Scientist: How does a nanobody grip a site that mixes greasy side chains, an acidic group and exposed backbone? That is the problem posed by Prp, a ribosomal processing cysteine protease from Ruminococcus.

The target sequence is: MTKVDFLLHDGLITGFTITDHAEYGEEGSDILCAAISSAAYMTVNTITDILGIVVGVEVKDGYMEVKLEEEDAPKAKTILDGFQLHIQGLKEEYDEFIKIKISEV

The starting nanobody is: QVQLVESGGGVVQPGRSLRLSCAASGSVSSIRIMGWYRQAPGKQRELVASITTLYGNKNYADSVKGRFTISRDNSKNTMYLQMNSLKPEDTAVYYCYAYAKILLGLGSFTLYIYWGQGTQVTVSS

Structure prediction before any mutation:
Amino acid sequence: MTKVDFLLHDGLITGFTITDHAEYGEEGSDILCAAISSAAYMTVNTITDILGIVVGVEVKDGYMEVKLEEEDAPKAKTILDGFQLHIQGLKEEYDEFIKIKISEV
Amino acid sequence: QVQLVESGGGVVQPGRSLRLSCAASGSVSSIRIMGWYRQAPGKQRELVASITTLYGNKNYADSVKGRFTISRDNSKNTMYLQMNSLKPEDTAVYYCYAYAKILLGLGSFTLYIYWGQGTQVTVSS
Repeated sequence: MTKVDFLLHDGLITGFTITDHAEYGEEGSDILCAAISSAAYMTVNTITDILGIVVGVEVKDGYMEVKLEEEDAPKAKTILDGFQLHIQGLKEEYDEFIKIKISEV
Repeated sequence: QVQLVESGGGVVQPGRSLRLSCAASGSVSSIRIMGWYRQAPGKQRELVASITTLYGNKNYADSVKGRFTISRDNSKNTMYLQMNSLKPEDTAVYYCYAYAKILLGLGSFTLYIYWGQGTQVTVSS
């Protein structure tokens, strides 16, 4: 089970968290978690290395957090919306393995 | 580890120019963004300009567009801020920063931000 929480302010994504529920013997869950994490790092790479925006990234076992300053969110709107679209597409196919949450900040 | 050495600050009259420099040393290949923040007394630190090291993409605060130019000399790992048409509102401590990636494998990474000591820019009559 992977939970993806999108942090919104005034309709703009300002960040996200990815939490992986560690359960013994869930083989399909490991592949899906890796796919979600890979898309998240592509998102961060675009924001930092192409857009030149500093982001807060925290990574620990089963957890990733990405946060932008509110003033930067409009500049990264396209890639952040693209990431959300991608995760929604994965949930449509793997509904039982992904939880999506929207949090107002 | 990354070390940043700033130079070029000073006191100037309105309408004049200054050029700030920031030389990076250490693990310079890990740096992905370099730039400048400034902080005036009683105000929050604000982004002035940044440049990406791989693609050379530049960002400017609205308040400095058309007056300030950021550039980078890759061969010297040195970043410059050309500040033209200086105004009293530009008075602040200017901080060089570098944003570095540390690769953890399989496309994963973590990020560190490094700061210079700051250099004072004062624009007054």

Colleague: The site runs from a helix carrying the target's Y41, N45, T48, D49 and I50, through a loop at G52 to V55, into a strand at G56 to K60. All structures and outcomes here are computed predictions, untested by experiment. Numbering is sequential along each chain, and each variant is built on and compared with the best design so far.

Scientist: What does Y99K+K101G do in the binder's CDR3?

Colleague: It is predicted to bind far more weakly. Y99 lies against the target's T48 and V54 and hydrogen-bonds to its V55 backbone, while K101 bonds to N45 and T48 and forms a salt bridge with D49. The variant has no reliable placement, and either mutation could be responsible.

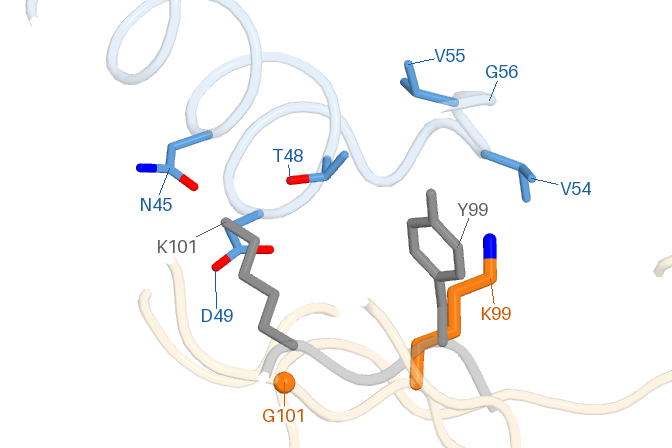
Y99K+K101G near the target's N45, T48, D49 and V54, with old side chains gray, new ones orange and target residues blue. Here and below, any dashes link polar atoms that lie close in one sampled model; only those that persist from model to model count as bonds in the text.

Scientist: And I102R, in the same loop?

Colleague: It comes out ahead in the prediction and is kept. Neither isoleucine nor arginine holds a lasting contact with the target, so the contacts don't explain the gain.

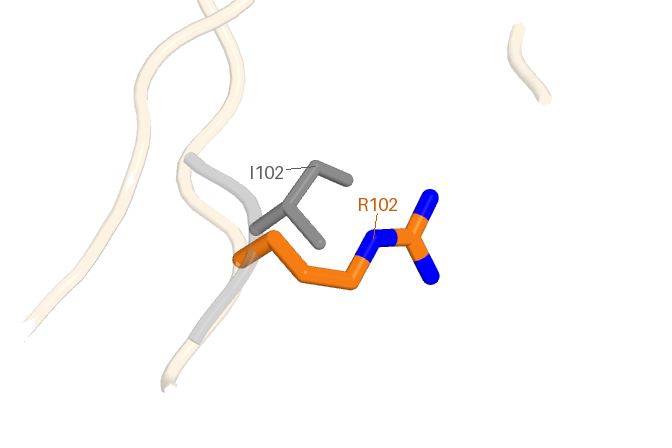
I102R, with no target residue close enough to draw.

Scientist: What about Y99F, which removes just a hydroxyl?

Colleague: That is a better predicted binder, and it carries forward. The ring stays against the target's T48 and V54, though its contact and hydrogen bond with V55 go. The binder's L54 also meets D49, while its F109 leaves N45. I infer that this largely nonpolar patch suits the ring without needing the hydroxyl.

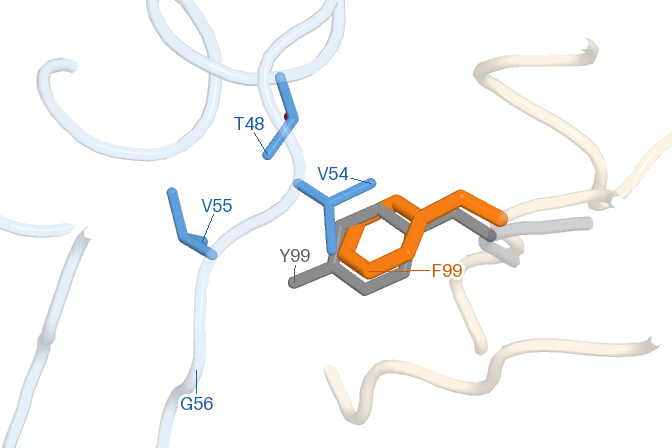
Y99F beside the target's T48, V54, V55 and G56.

Scientist: How does Y55V fare in CDR2?

Colleague: It falls behind in the prediction. Tyrosine rests against the target's I50, whereas the shorter valine only grazes I50 and D49. The binder's F109 regains N45, but in this design the lost nonpolar coverage may matter more.

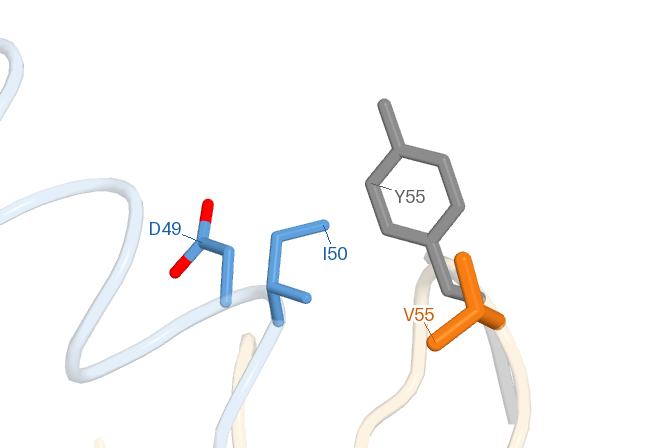
Y55V beside the target's D49 and I50.

Scientist: What happens with T110I in CDR3?

Colleague: Predicted binding is about the same, so T110 stays. Neither side chain engages the target consistently here.

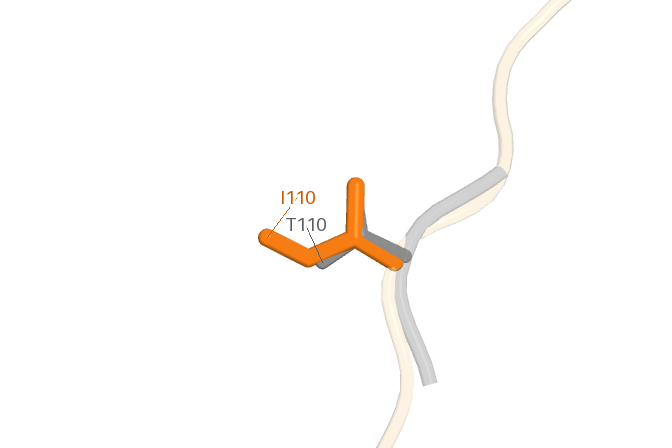
T110I, with no target residue within drawing range.

Scientist: And L106G, also in CDR3?

Colleague: It comes out level in the prediction and is not adopted. Leucine has no stable target contact to lose, and glycine adds none.

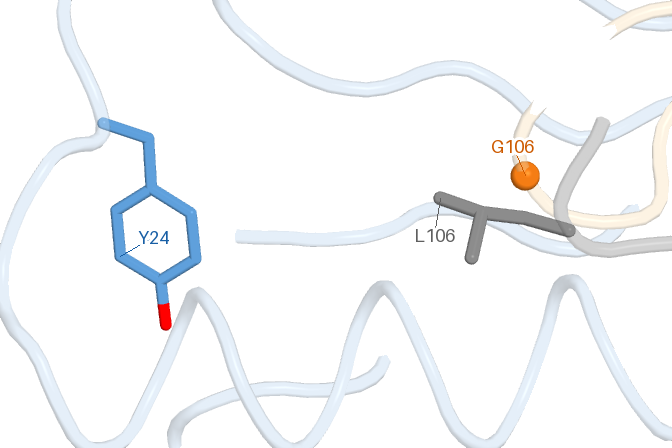
L106G with the target's Y24.

Scientist: What about R32Y+T52N+L54A, across CDR1 and CDR2?

Colleague: That is a much poorer predicted binder, with no dependable pose. All three original residues touch the target's D49, and R32 forms a salt bridge with it. Losing that charge partner is a plausible cause, but the mutations can't be separated.

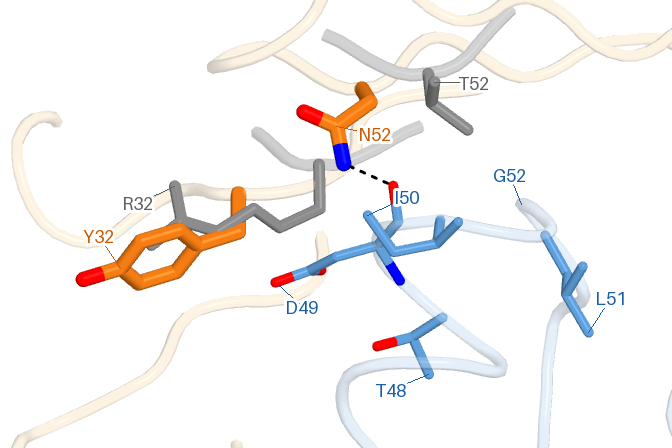
R32Y and T52N near the target's T48 through G52.

Scientist: How about T52M+S108T?

Colleague: It is predicted to bind more weakly. Methionine reaches beyond the target's D49 to I50 and G52, and T108 touches Y41 as serine does. The binder's F109 gains N45, but its I33 loses T48 and V54, and its L54 loses D49. The longer methionine may push its neighbours away, though it isn't tested alone.

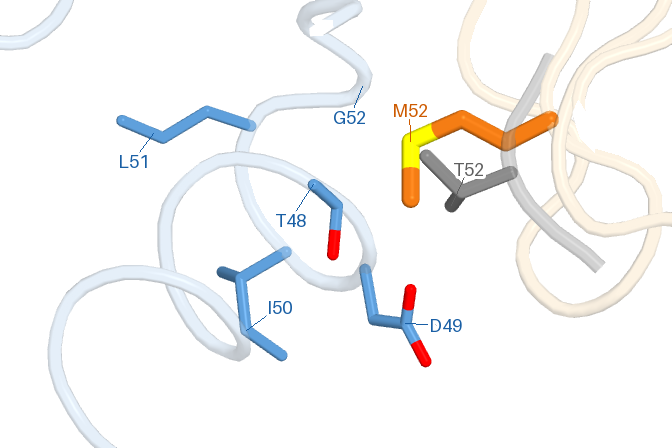
T52M near the target's T48 through G52.

Scientist: And S108G by itself?

Colleague: The prediction hardly moves, and serine stays. Glycine only brushes the target's Y41, suggesting that serine's contact with that ring contributes little.

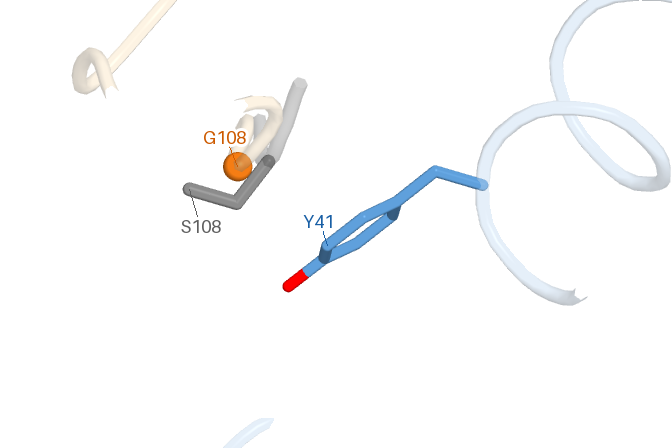
S108G beside the target's Y41.

Scientist: What does L54R+K101R do, in CDR2 and CDR3?

Colleague: The pair is predicted to bind more tightly and joins the best design so far. Yet R54 only skims the target's D49, which leucine lay against, and R101 keeps none of lysine's bonds to N45, T48 and D49. Instead, the binder's R32 bonds to N45 and its T52 to the D49 backbone. Its S108 moves from Y41 to K60, and its F109 leaves V44. The benefit may lie in this rearrangement, with neither arginine credited alone.

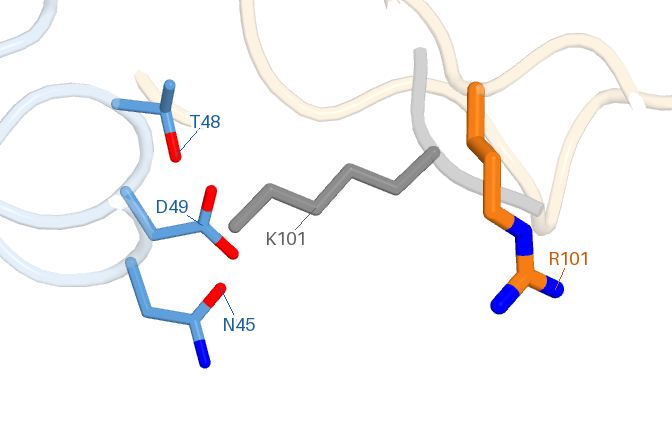
K101R near the target's N45, T48 and D49.

Scientist: What about I33R+F109M, in CDR1 and CDR3?

Colleague: It lands far behind in the prediction, without a trustworthy pose. I33 nestles against the target's T48, G52, I53 and V54. F109 touches Y41 and V59, and its backbone bonds to that of V59. A charge in isoleucine's largely nonpolar niche could be costly, as could losing the ring.

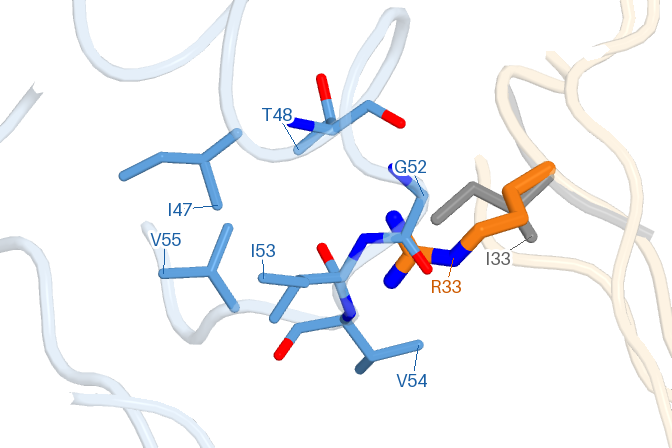
I33R overlaid on the earlier design's pose, near the target's T48 and G52 through V55.

Scientist: What if Y55V+L106G+T110I are made together?

Colleague: The combination is a better predicted binder, and all three are kept. The binder's V55 now sits against the target's I50, as tyrosine did. I110 meets E58, replacing threonine's hydrogen bond to the V57 backbone, and position 106 still has no lasting contact. None helped singly, but those variants lacked L54R+K101R, so either the changed background or the combination may account for the difference.

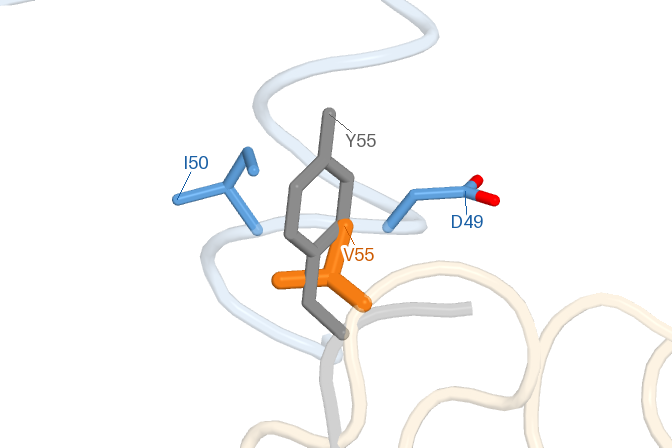
Y55V with the target's D49 and I50.

Scientist: How does T52S+R54H fare in CDR2?

Colleague: It is predicted to bind much more weakly. In the best design so far, R54 has formed a salt bridge with the target's D49. Histidine, mostly uncharged, merely leans on D49 and I50. Serine bonds to the backbone of both but loses threonine's packing against D49. The binder gains backbone bonds to L51 and G52 and a contact with Y41, while R32 loses N45, S108 loses K60 and I110 loses E58. Apparently, new hydrogen bonds need not repay lost charge pairing and fit.

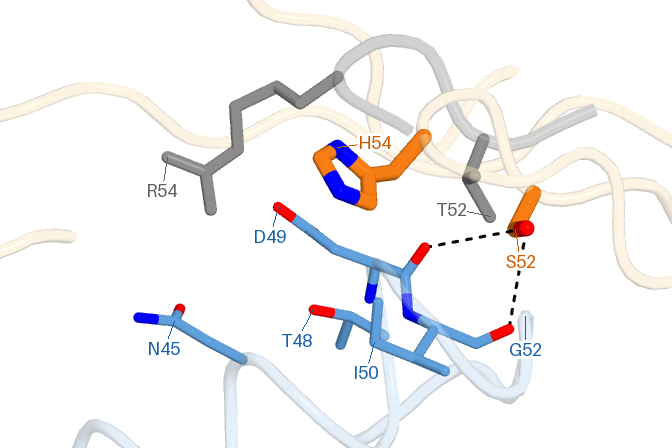
T52S+R54H near the target's N45, T48, D49 and I50.

Scientist: And V55F+F99L?

Colleague: That one comes out behind in the prediction. F55 touches the target's I50, just as valine does. F99 covers the target's V54 and V55, whereas leucine meets T48 and V54. The flat ring may suit that loop better, but the extra bulk at binder position 55 could also be responsible.

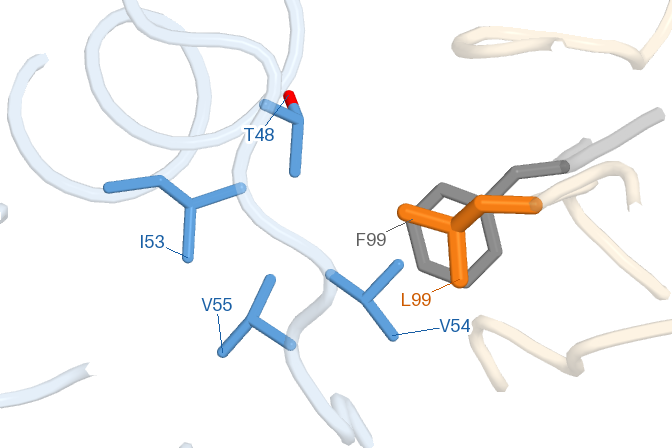
F99L near the target's T48, I53, V54 and V55.

Scientist: What about Y97W+F99D, at the start of CDR3?

Colleague: It is a far poorer predicted binder, and its placement is uncertain. Y97 has only a glancing contact with the target's V54, while F99 lies on V54 and V55. Burying aspartate against valines would probably be costly, although the larger tryptophan may contribute.

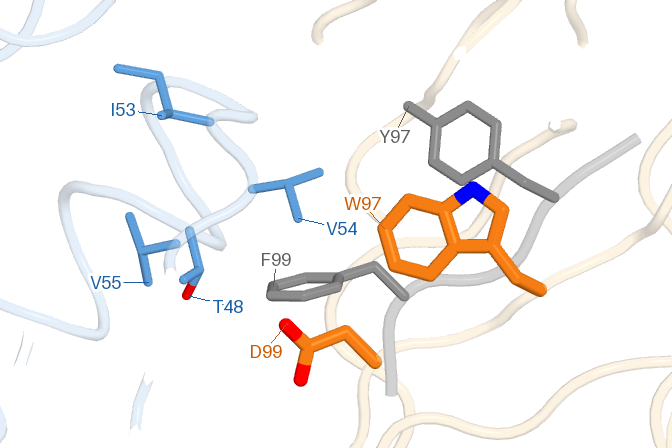
Y97W+F99D near the target's T48, I53, V54 and V55.

Scientist: Does Y112K, later in that loop, change anything?

Colleague: Predicted binding is essentially unchanged, so tyrosine stays. Neither residue maintains a target contact, which may explain the tolerance.

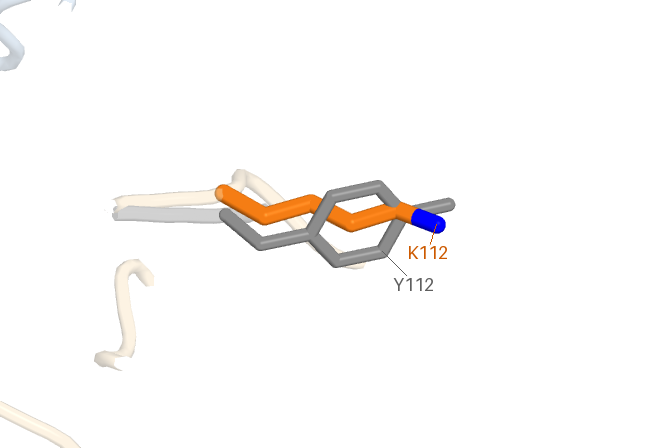
Y112K, with no target residue near enough to show.

Scientist: And G107N+L111T in CDR3?

Colleague: It is predicted to bind more tightly and carries forward. N107 lightly touches the target's V59, where glycine had no regular contact. T111 keeps leucine's packing and backbone pairing with V57, and adds hydrogen bonds to the target's V55 and V57 backbone. The binder's R32 and F99 reach T48, R101 takes over N45 from R32, and I110 leaves E58. A hydroxyl plausibly suits this exposed strand edge, though L111T isn't isolated.

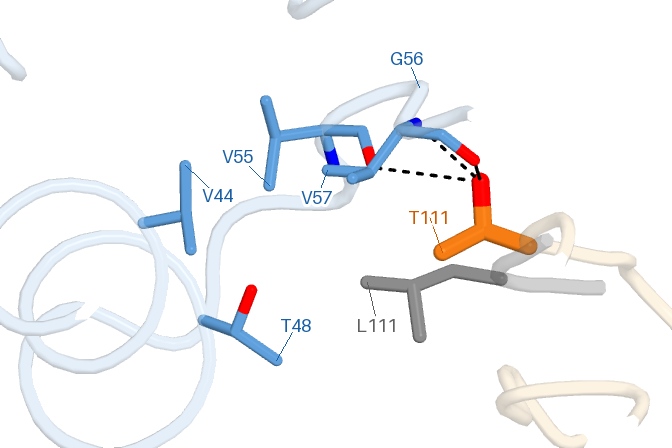
L111T near the target's V44, T48, V55, G56 and V57.

Scientist: What does R101W do?

Colleague: It comes out even in the prediction, and arginine stays. Tryptophan trades the hydrogen bond with the target's N45 for contact with V57 and V59, while the binder's F109 loses Y41 and V57. R32 shifts from T48 to N45, and I110 regains E58. These exchanges seem to cancel.

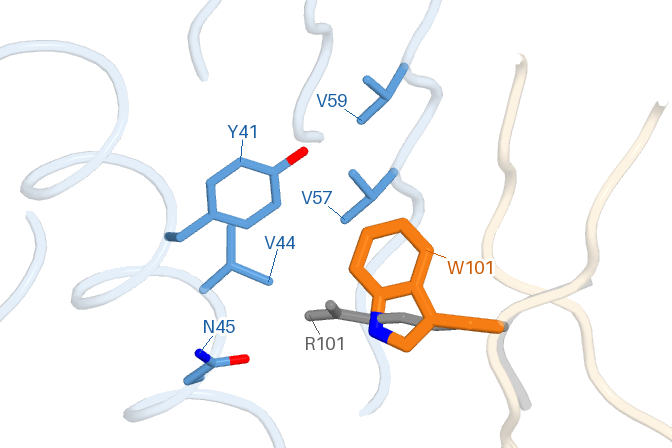
R101W near the target's Y41, V44, N45, V57 and V59.

Scientist: Which design is best overall?

Colleague: The one carrying L54R+Y55V+F99 in place of Y99, along with K101R+I102R+L106G+G107N+T110I+L111T. It is predicted to bind far more tightly than the start, with a confidently modelled interface.

Its sequence is: QVQLVESGGGVVQPGRSLRLSCAASGSVSSIRIMGWYRQAPGKQRELVASITTRVGNKNYADSVKGRFTISRDNSKNTMYLQMNSLKPEDTAVYYCYAFARRLLGGNSFITYIYWGQGTQVTVSS

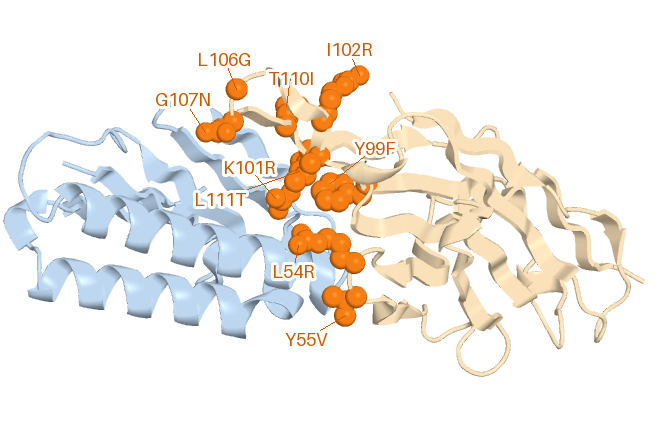
The final complex, with the target pale blue, the binder pale orange and side chains that differ from the start as orange spheres.

Scientist: So what does this target want from a binder?

Colleague: At the helix, the predictions favor a positive partner for the target's D49, supplied by the binder's R32, and a compact T52 that touches D49 and bonds to its backbone. R54 is retained, though its salt bridge comes and goes. The binder's N57 and N59 bond to the backbone of I50 and L51, and its V55 offers a nonpolar contact to I50.

Over the target's T48 and the following loop, they favor hydrophobic side chains, namely the binder's I33 and F99. Along the strand, they favor backbone pairing through the binder's F109 and T111, with the ring against Y41, V57 and V59 and the threonine bonding to exposed backbone. Binder position 101 accepts either arginine or tryptophan.

The predictions argue against charges at binder positions 33 and 99, bulk at 52, and stripping positive partners from D49, although those warnings all come from combined mutations. Judge each substitution in its current background, since Y55V falls behind alone yet belongs to the best predicted design.